An arginine stands out from a helix on the target, with other arginines nearby and a patch of hydrophobic side chains alongside. The target is an ABC transporter ATP-binding protein from the Terrabacteria group, possibly a single domain of it, and the binder is a 65-residue miniprotein.

Target sequence: MDGEDESHEAGLAVEVDSLVKRYGELVAVDGLSLTIPRGQVLGLLGPNGSGKTTTISCILQLLTYDKGSIRVFGEPMTPTSYGLKRRIGVVPQDVAVFDELTVAENVNAFCALYVRDRAERRRLVAEAIAFVGLEKFVRFKPKKLSGGLLRRLNIACGIAHGPDLIFLDEPTVAVDPQSRGAILDGIKR

Starting binder: QRYVVEFEGARVIVEYPNTISSVRANGEPVVVTVWVDPDGNPTDVLVFRAATDEPIDDVRVRRER

A model of the two together, with the target as the first chain:
Amino acid sequence: MDGEDESHEAGLAVEVDSLVKRYGELVAVDGLSLTIPRGQVLGLLGPNGSGKTTTISCILQLLTYDKGSIRVFGEPMTPTSYGLKRRIGVVPQDVAVFDELTVAENVNAFCALYVRDRAERRRLVAEAIAFVGLEKFVRFKPKKLSGGLLRRLNIACGIAHGPDLIFLDEPTVAVDPQSRGAILDGIKR
Amino acid sequence: QRYVVEFEGARVIVEYPNTISSVRANGEPVVVTVWVDPDGNPTDVLVFRAATDEPIDDVRVRRER
């Protein structure tokens, strides 16, 4: 009944307890504990150089860690927790899309990592493209997009699979204030 | 850990944790995704043509060693 039940009942999406990550003698994350409530869209978790990217990678099990524990939506997070990973979206600071694929193809490719059913994936992809306002650019390749449009593509790729928790790494650099507000409001809904 | 994915006479290497890749195979972009179990064994693979979203059948996947 302790701890974990309360965090689940309190609506916690992420619980990190005493996380340690080392690279040889360098301690990149040193005993970090944090909690993240459900229903939030997270921007930056801290200043650059604070182990932000390393911490996010450990939460997503893209990196192993040396000590501590991580629970996501009340369950232990492992490298193969695809059900839990589907509930998380990541929009990295640097746009990470496939240059040889169109807008529609990119969003479909990233969605396919978690949504294997073709019919469901097509619906989600269309919704994500519409959500970020890229309907008119679906056949464009990334190099043809302005920086603002490219950032919208990056967002669509991170959220197309329908996550309940979204990590946004420095989203304000690429999105104008009005567009950002609409996107954040839509995600929270 | 690296995984070798073979289909239609092509070989594509996918390296965890980046279990999604877009590669050219036989002259066209193909998306490859691989799921693994906690022991690192592949449990599912999805390969499809990027332009048409058509799945590619007869896909084999193994750990690289």

All structures and binding outcomes here are predicted by computer, not measured. Each variant is compared with the baseline, the best design up to that point.

## Positions 20 and 48

Q: What happens on changing the binder's isoleucine 20 to asparagine and phenylalanine 48 to asparagine?

A: The modelled interaction gets weaker. On its strand, Ile20 rests against the target's Phe98, Ala109, Phe110 and Leu113. Asn20 hydrogen-bonds to the Ala109 backbone but loses Leu113, while Asn48 only grazes the target's Ala112, which Phe48 covers. Reduced hydrophobic contact is the likely cost, at either position or both.

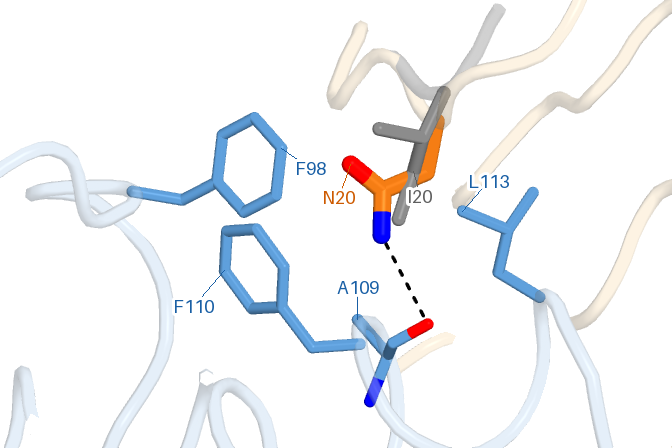
Isoleucine 20 to asparagine, with the old side chain gray, the new one orange, and the target's Phe98, Ala109, Phe110 and Leu113 blue. These views use one predicted model apiece and draw its polar contacts as dashes; the description keeps to bonds found in a majority of the models.

## Positions 51 and 53

Q: In a binder loop, what follows from alanine 51 to glycine with aspartate 53 to asparagine?

A: A much weaker modelled interaction, with no reliable placement of the binder. Asp53 forms salt bridges with the target's Arg118, Arg121 and Arg122 and a hydrogen bond with its Asn108, whereas Ala51 just brushes its Glu105. Losing the charge is a plausible cause, though glycine may also loosen the loop.

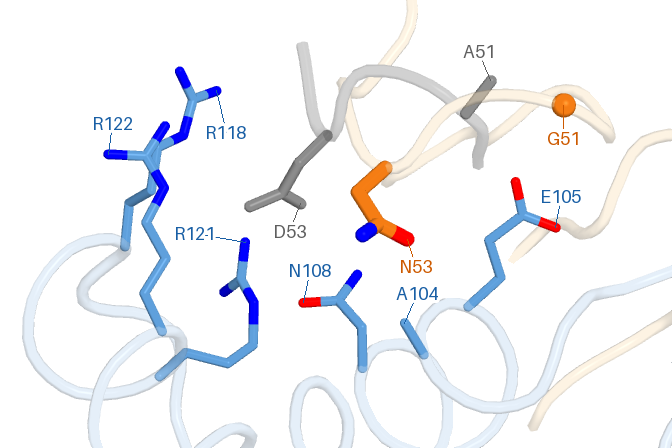
Aspartate 53 to asparagine and alanine 51 to glycine, near the target's Glu105, Asn108, Arg118, Arg121 and Arg122.

## Position 53

Q: How does the binder fare with aspartate 53 to glycine alone?

A: The modelled interaction weakens sharply, and the binder's position is again uncertain. This isolates Asp53. Glycine has no side chain to offer the target's arginines or Asn108, which suggests that the carboxylate anchors this loop.

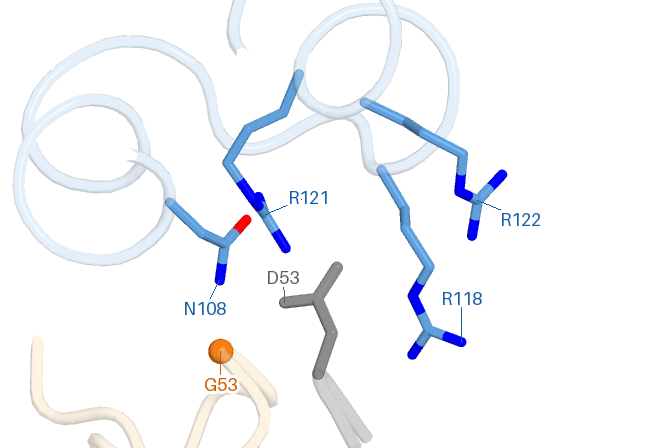
Aspartate 53 to glycine, beside the target's Asn108, Arg118, Arg121 and Arg122.

## Position 20

Q: What does the binder's isoleucine 20 to leucine do?

A: It strengthens the modelled interaction and becomes the baseline. Leu20 keeps the target's Phe98, Ala109 and Phe110 but gives up Leu113, and elsewhere the binder's Pro55 settles against the target's Arg118. Leucine's different branching may shift the fit helpfully, though the contacts do not establish why.

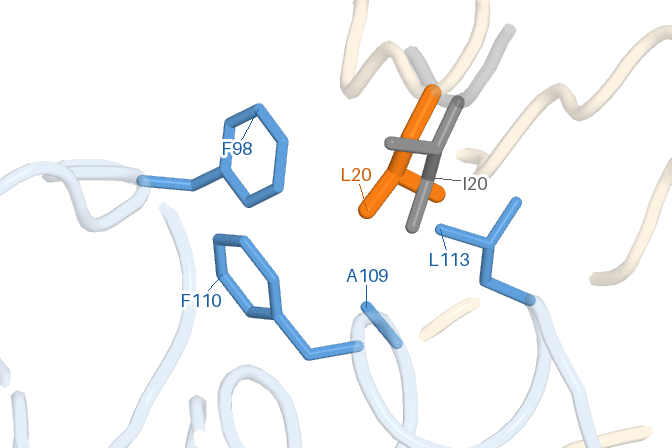
Isoleucine 20 to leucine, among the target's Phe98, Ala109, Phe110 and Leu113.

## Positions 22 and 37

Q: What comes of the binder's serine 22 to isoleucine with aspartate 37 to asparagine?

A: The modelled interaction gets weaker. Like Ser22, the strand residue Ile22 meets the target's Phe98 and Leu101, and it also reaches Glu100. Loop residue 37 loses its faint touch on the target's Thr80, while the binder's Asn18 gains contact with the target's Tyr82. Isoleucine may crowd the charged Glu100, but either mutation could be responsible.

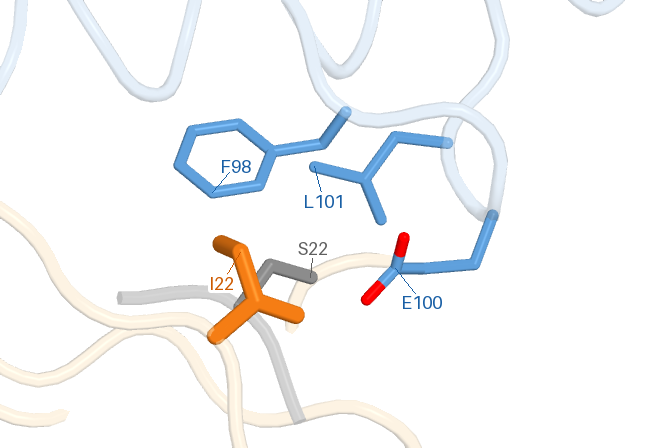
Serine 22 to isoleucine, near the target's Phe98, Glu100 and Leu101.

## Position 48

Q: What is the effect of the binder's phenylalanine 48 to tyrosine?

A: The modelled interaction is about the same, so Phe48 stays. The ring still lies on the target's Ala112, and the new hydroxyl allows a hydrogen bond to its Asn108. That bond may merely repay the cost of taking polar groups out of water.

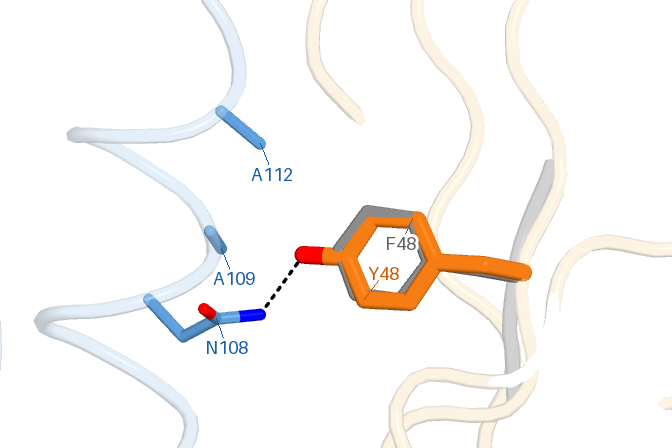
Phenylalanine 48 to tyrosine, beside the target's Asn108, Ala109 and Ala112.

## Position 51

Q: How does the binder take alanine 51 to leucine?

A: The modelled interaction becomes far weaker. Ala51 skims the target's Glu105, and Leu51 only skims Glu105 and Leu101. These contacts do not explain so large a drop. Perhaps the extra bulk disturbs the loop carrying the binder's Asp53.

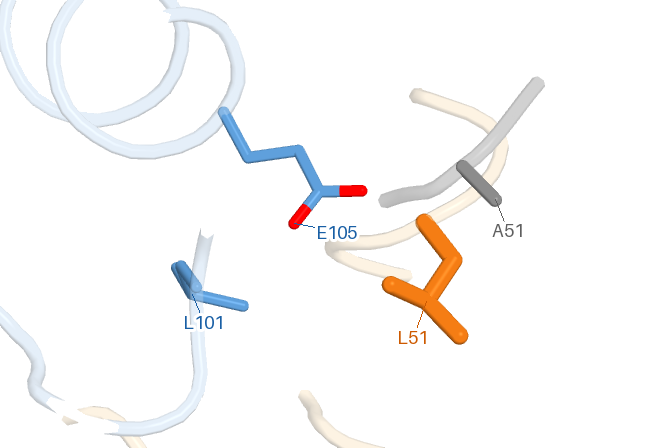
Alanine 51 to leucine, near the target's Leu101 and Glu105.

## Positions 50 and 53

Q: What if the binder carries alanine 50 to valine and aspartate 53 to serine?

A: The modelled interaction is greatly weakened, and no dependable arrangement emerges. In the baseline, Ala50 lightly touches the target's Leu101 and Glu105, and Asp53 pairs with its Arg118 and Arg121. Serine can hydrogen-bond but cannot supply the charge. That fits the earlier changes at 53, although valine may contribute.

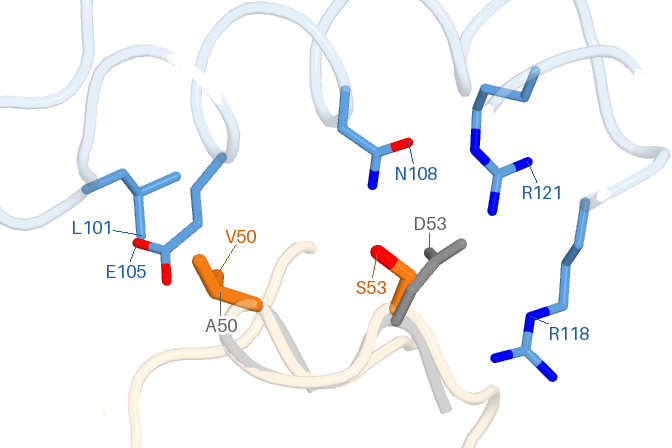
Aspartate 53 to serine and alanine 50 to valine, overlaid on the baseline's pose near the target's Leu101, Glu105, Asn108, Arg118 and Arg121.

## Positions 22 and 38

Q: Where do the binder's serine 22 to tyrosine and proline 38 to asparagine lead?

A: To a far weaker modelled interaction. Tyr22 leaves the target's Phe98 and Leu101 and only grazes Glu100, while Asn38 loses proline's slight contact with Thr80. The binder's Leu20 comes off its hydrophobic patch, and its Thr19 and Ser21 meet the target's Phe98 instead. The strand seems displaced, perhaps by the large ring, though removing proline could also matter.

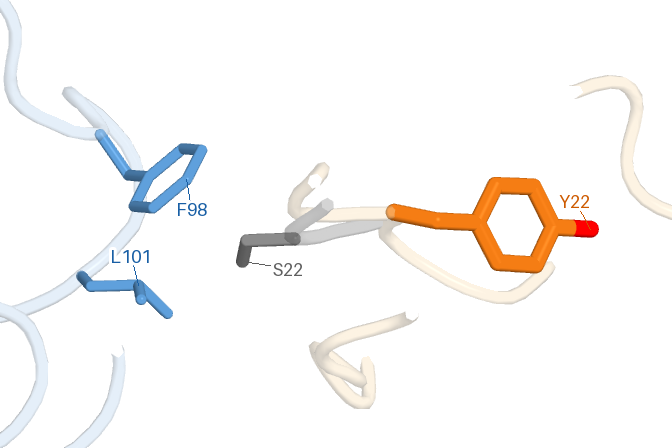
Serine 22 to tyrosine, with the target's Phe98 and Leu101.

## Positions 31 and 48

Q: What results from the binder's valine 31 to alanine with phenylalanine 48 to methionine?

A: The modelled interaction weakens greatly, leaving the binder without a trustworthy pose. From neighboring strands, Val31 and Phe48 cover the target's helical Ala109 and Ala112. Such small residues need a partner that reaches in, so a shorter side chain and a floppier one may together leave a poor fit.

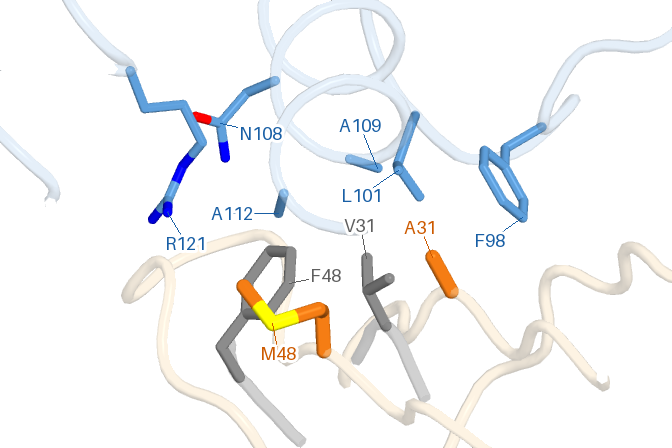
Valine 31 to alanine and phenylalanine 48 to methionine, around the target's Ala109 and Ala112.

## Positions 46 and 50

Q: How do the binder's leucine 46 to glutamine and alanine 50 to isoleucine turn out?

A: The modelled interaction is much weaker, and the binder cannot be placed with confidence. Leu46 normally lies along the target's Arg116, and glutamine is a more polar partner for that side chain's hydrocarbon stem. Isoleucine also adds bulk to the loop near the target's Glu105. The two effects cannot be separated.

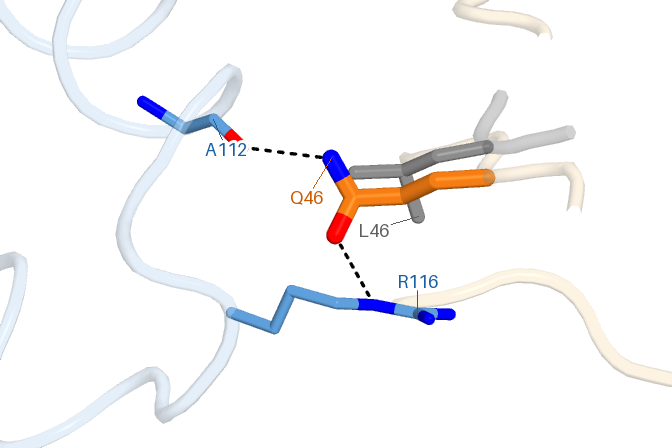
Leucine 46 to glutamine, near the target's Ala112 and Arg116.

## Positions 18 and 22

Q: What happens with the binder's asparagine 18 to glutamate and serine 22 to valine?

A: The modelled interaction gets stronger, and both mutations enter the baseline. Val22 keeps serine's contacts with the target's Phe98 and Leu101, offering a compact hydrophobic surface that does not extend to Glu100. Loop residue 18 has no lasting target contact in either form, but the binder's Tyr16 gains a hydrogen bond to the target's Tyr82. Valine's fit is a plausible reason, though it is not tested alone.

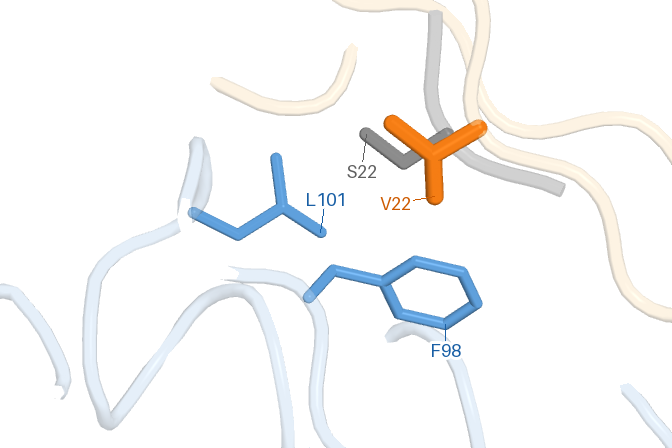
Serine 22 to valine, against the target's Phe98 and Leu101.

## Positions 37 and 38

Q: What do the binder's aspartate 37 to tyrosine and proline 38 to asparagine bring?

A: A far weaker modelled interaction, with no settled pose. Both original residues make only glancing contact with the target's Thr80, which hardly explains the loss. They may instead shape the turn just after the binder's Trp35 and Val36, which contact the target's Tyr82.

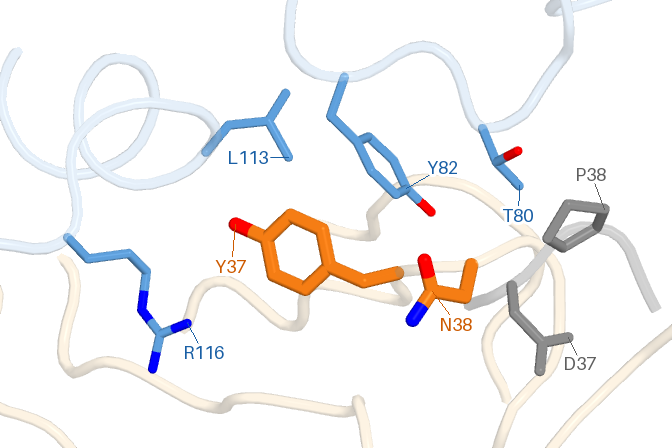
Aspartate 37 to tyrosine and proline 38 to asparagine, overlaid on the baseline's pose near the target's Thr80 and Tyr82.

## Positions 20 and 33

Q: What follows from the binder's leucine 20 to isoleucine with threonine 33 to isoleucine?

A: The modelled interaction strengthens, and this pair is carried forward. Ile20 trades the target's Ala109 for Leu113. On its strand, Ile33 keeps threonine's contact with Leu113 and adds Ala112, although the binder's Tyr16 loses its bond to the target's Tyr82. Since leucine is preferred at 20 earlier, the gain may come from better hydrophobic coverage at 33, or from the combination.

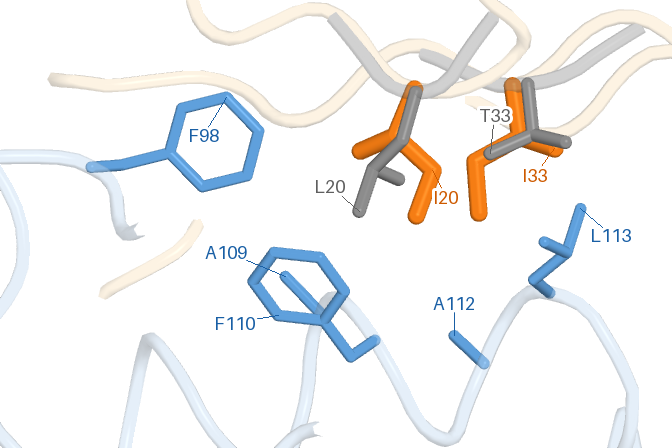
Leucine 20 to isoleucine and threonine 33 to isoleucine, among the target's Phe98, Ala109, Phe110, Ala112 and Leu113.

## Positions 20 and 46

Q: How does the binder respond to isoleucine 20 to proline and leucine 46 to aspartate?

A: The modelled interaction is essentially unchanged, and the baseline stands. Pro20 keeps the target's Phe98 and Phe110 and swaps Leu113 for Ala109. Asp46 replaces hydrophobic contact with a salt bridge to the target's Arg116. The binder's Pro38 gains contact with Thr80, but its Tyr16 and Trp35 lose hydrogen bonds to the target's backbone. Gains and losses may cancel.

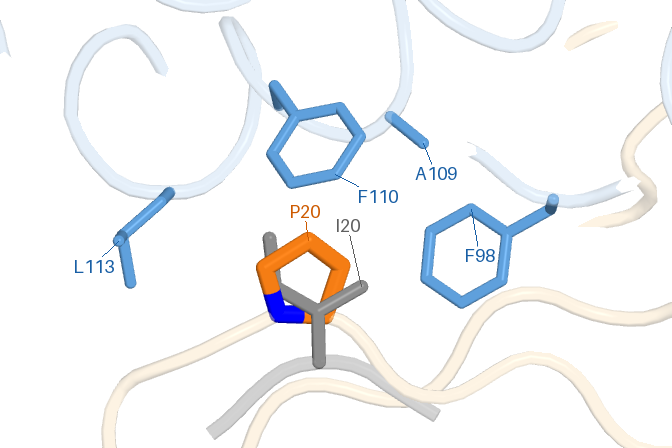
Isoleucine 20 to proline, beside the target's Phe98, Ala109, Phe110 and Leu113.

## Positions 46 and 53

Q: What is the result of the binder's leucine 46 to asparagine with aspartate 53 to phenylalanine?

A: The modelled interaction gets much weaker, with no convincing placement. Phenylalanine cannot reproduce aspartate's salt bridges to the target's Arg118 and Arg121. Asn46 offers the target's Arg116 neither leucine's hydrophobic surface nor a charge, so both mutations may hurt.

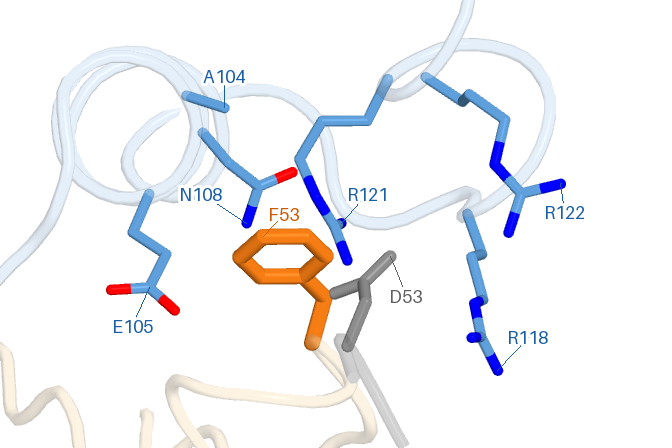
Aspartate 53 to phenylalanine, near the target's Asn108, Arg118, Arg121 and Arg122.

## Position 44

Q: What does the binder's aspartate 44 to glutamate do?

A: It leaves the modelled interaction about level, so Asp44 remains. Glu44 preserves this strand's salt bridge to the target's Arg116 and also lies against that side chain. Either length of acid appears to serve.

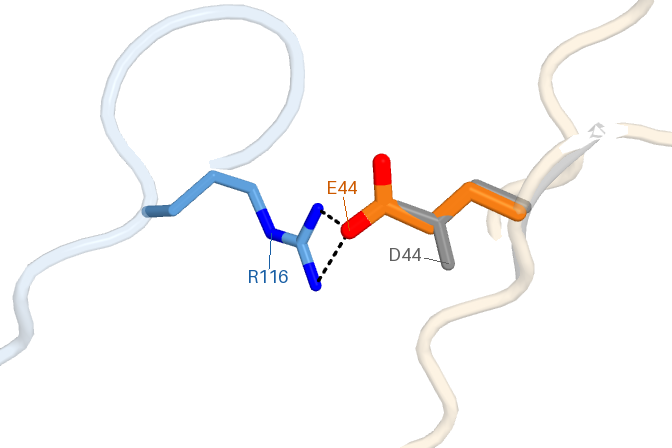
Aspartate 44 to glutamate, next to the target's Arg116.

## What this target wants

The best design carries asparagine 18 to glutamate, serine 22 to valine and threonine 33 to isoleucine, with Ile20 restored. Its modelled interaction is far stronger than the starting binder's, and its interface is confidently predicted.

Final binder: QRYVVEFEGARVIVEYPETISVVRANGEPVVVIVWVDPDGNPTDVLVFRAATDEPIDDVRVRRER

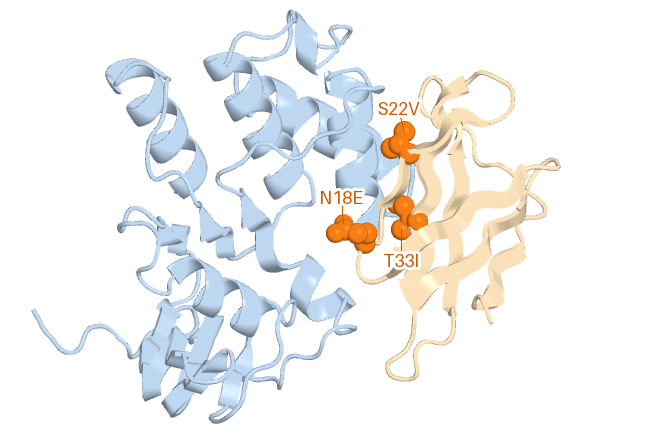
The whole final complex, with the target pale blue, the binder pale orange and side chains that differ from the start as orange spheres.

The predictions favor aspartate at binder position 53, facing the target's Arg118, Arg121 and Asn108. Every variant that replaces it has a far weaker modelled interaction. They also favor hydrophobic side chains across the binder's strands: isoleucine or leucine at 20 and compact valine at 22 by the target's Phe98, Val31 on Ala109, Ile33 on Ala112 and Leu113, and an aromatic ring at 48 over Ala112. The target's Arg116 is met by an acid at 44 and by Leu46 and Trp35, although Trp35 is never varied.

The predictions argue against leucine at 51. Less certainly, because these mutations come in pairs, they also disfavor bulk at 22 or 50, neutral polar residues at 20, 46 or 48, and changes to the turn at 37 and 38.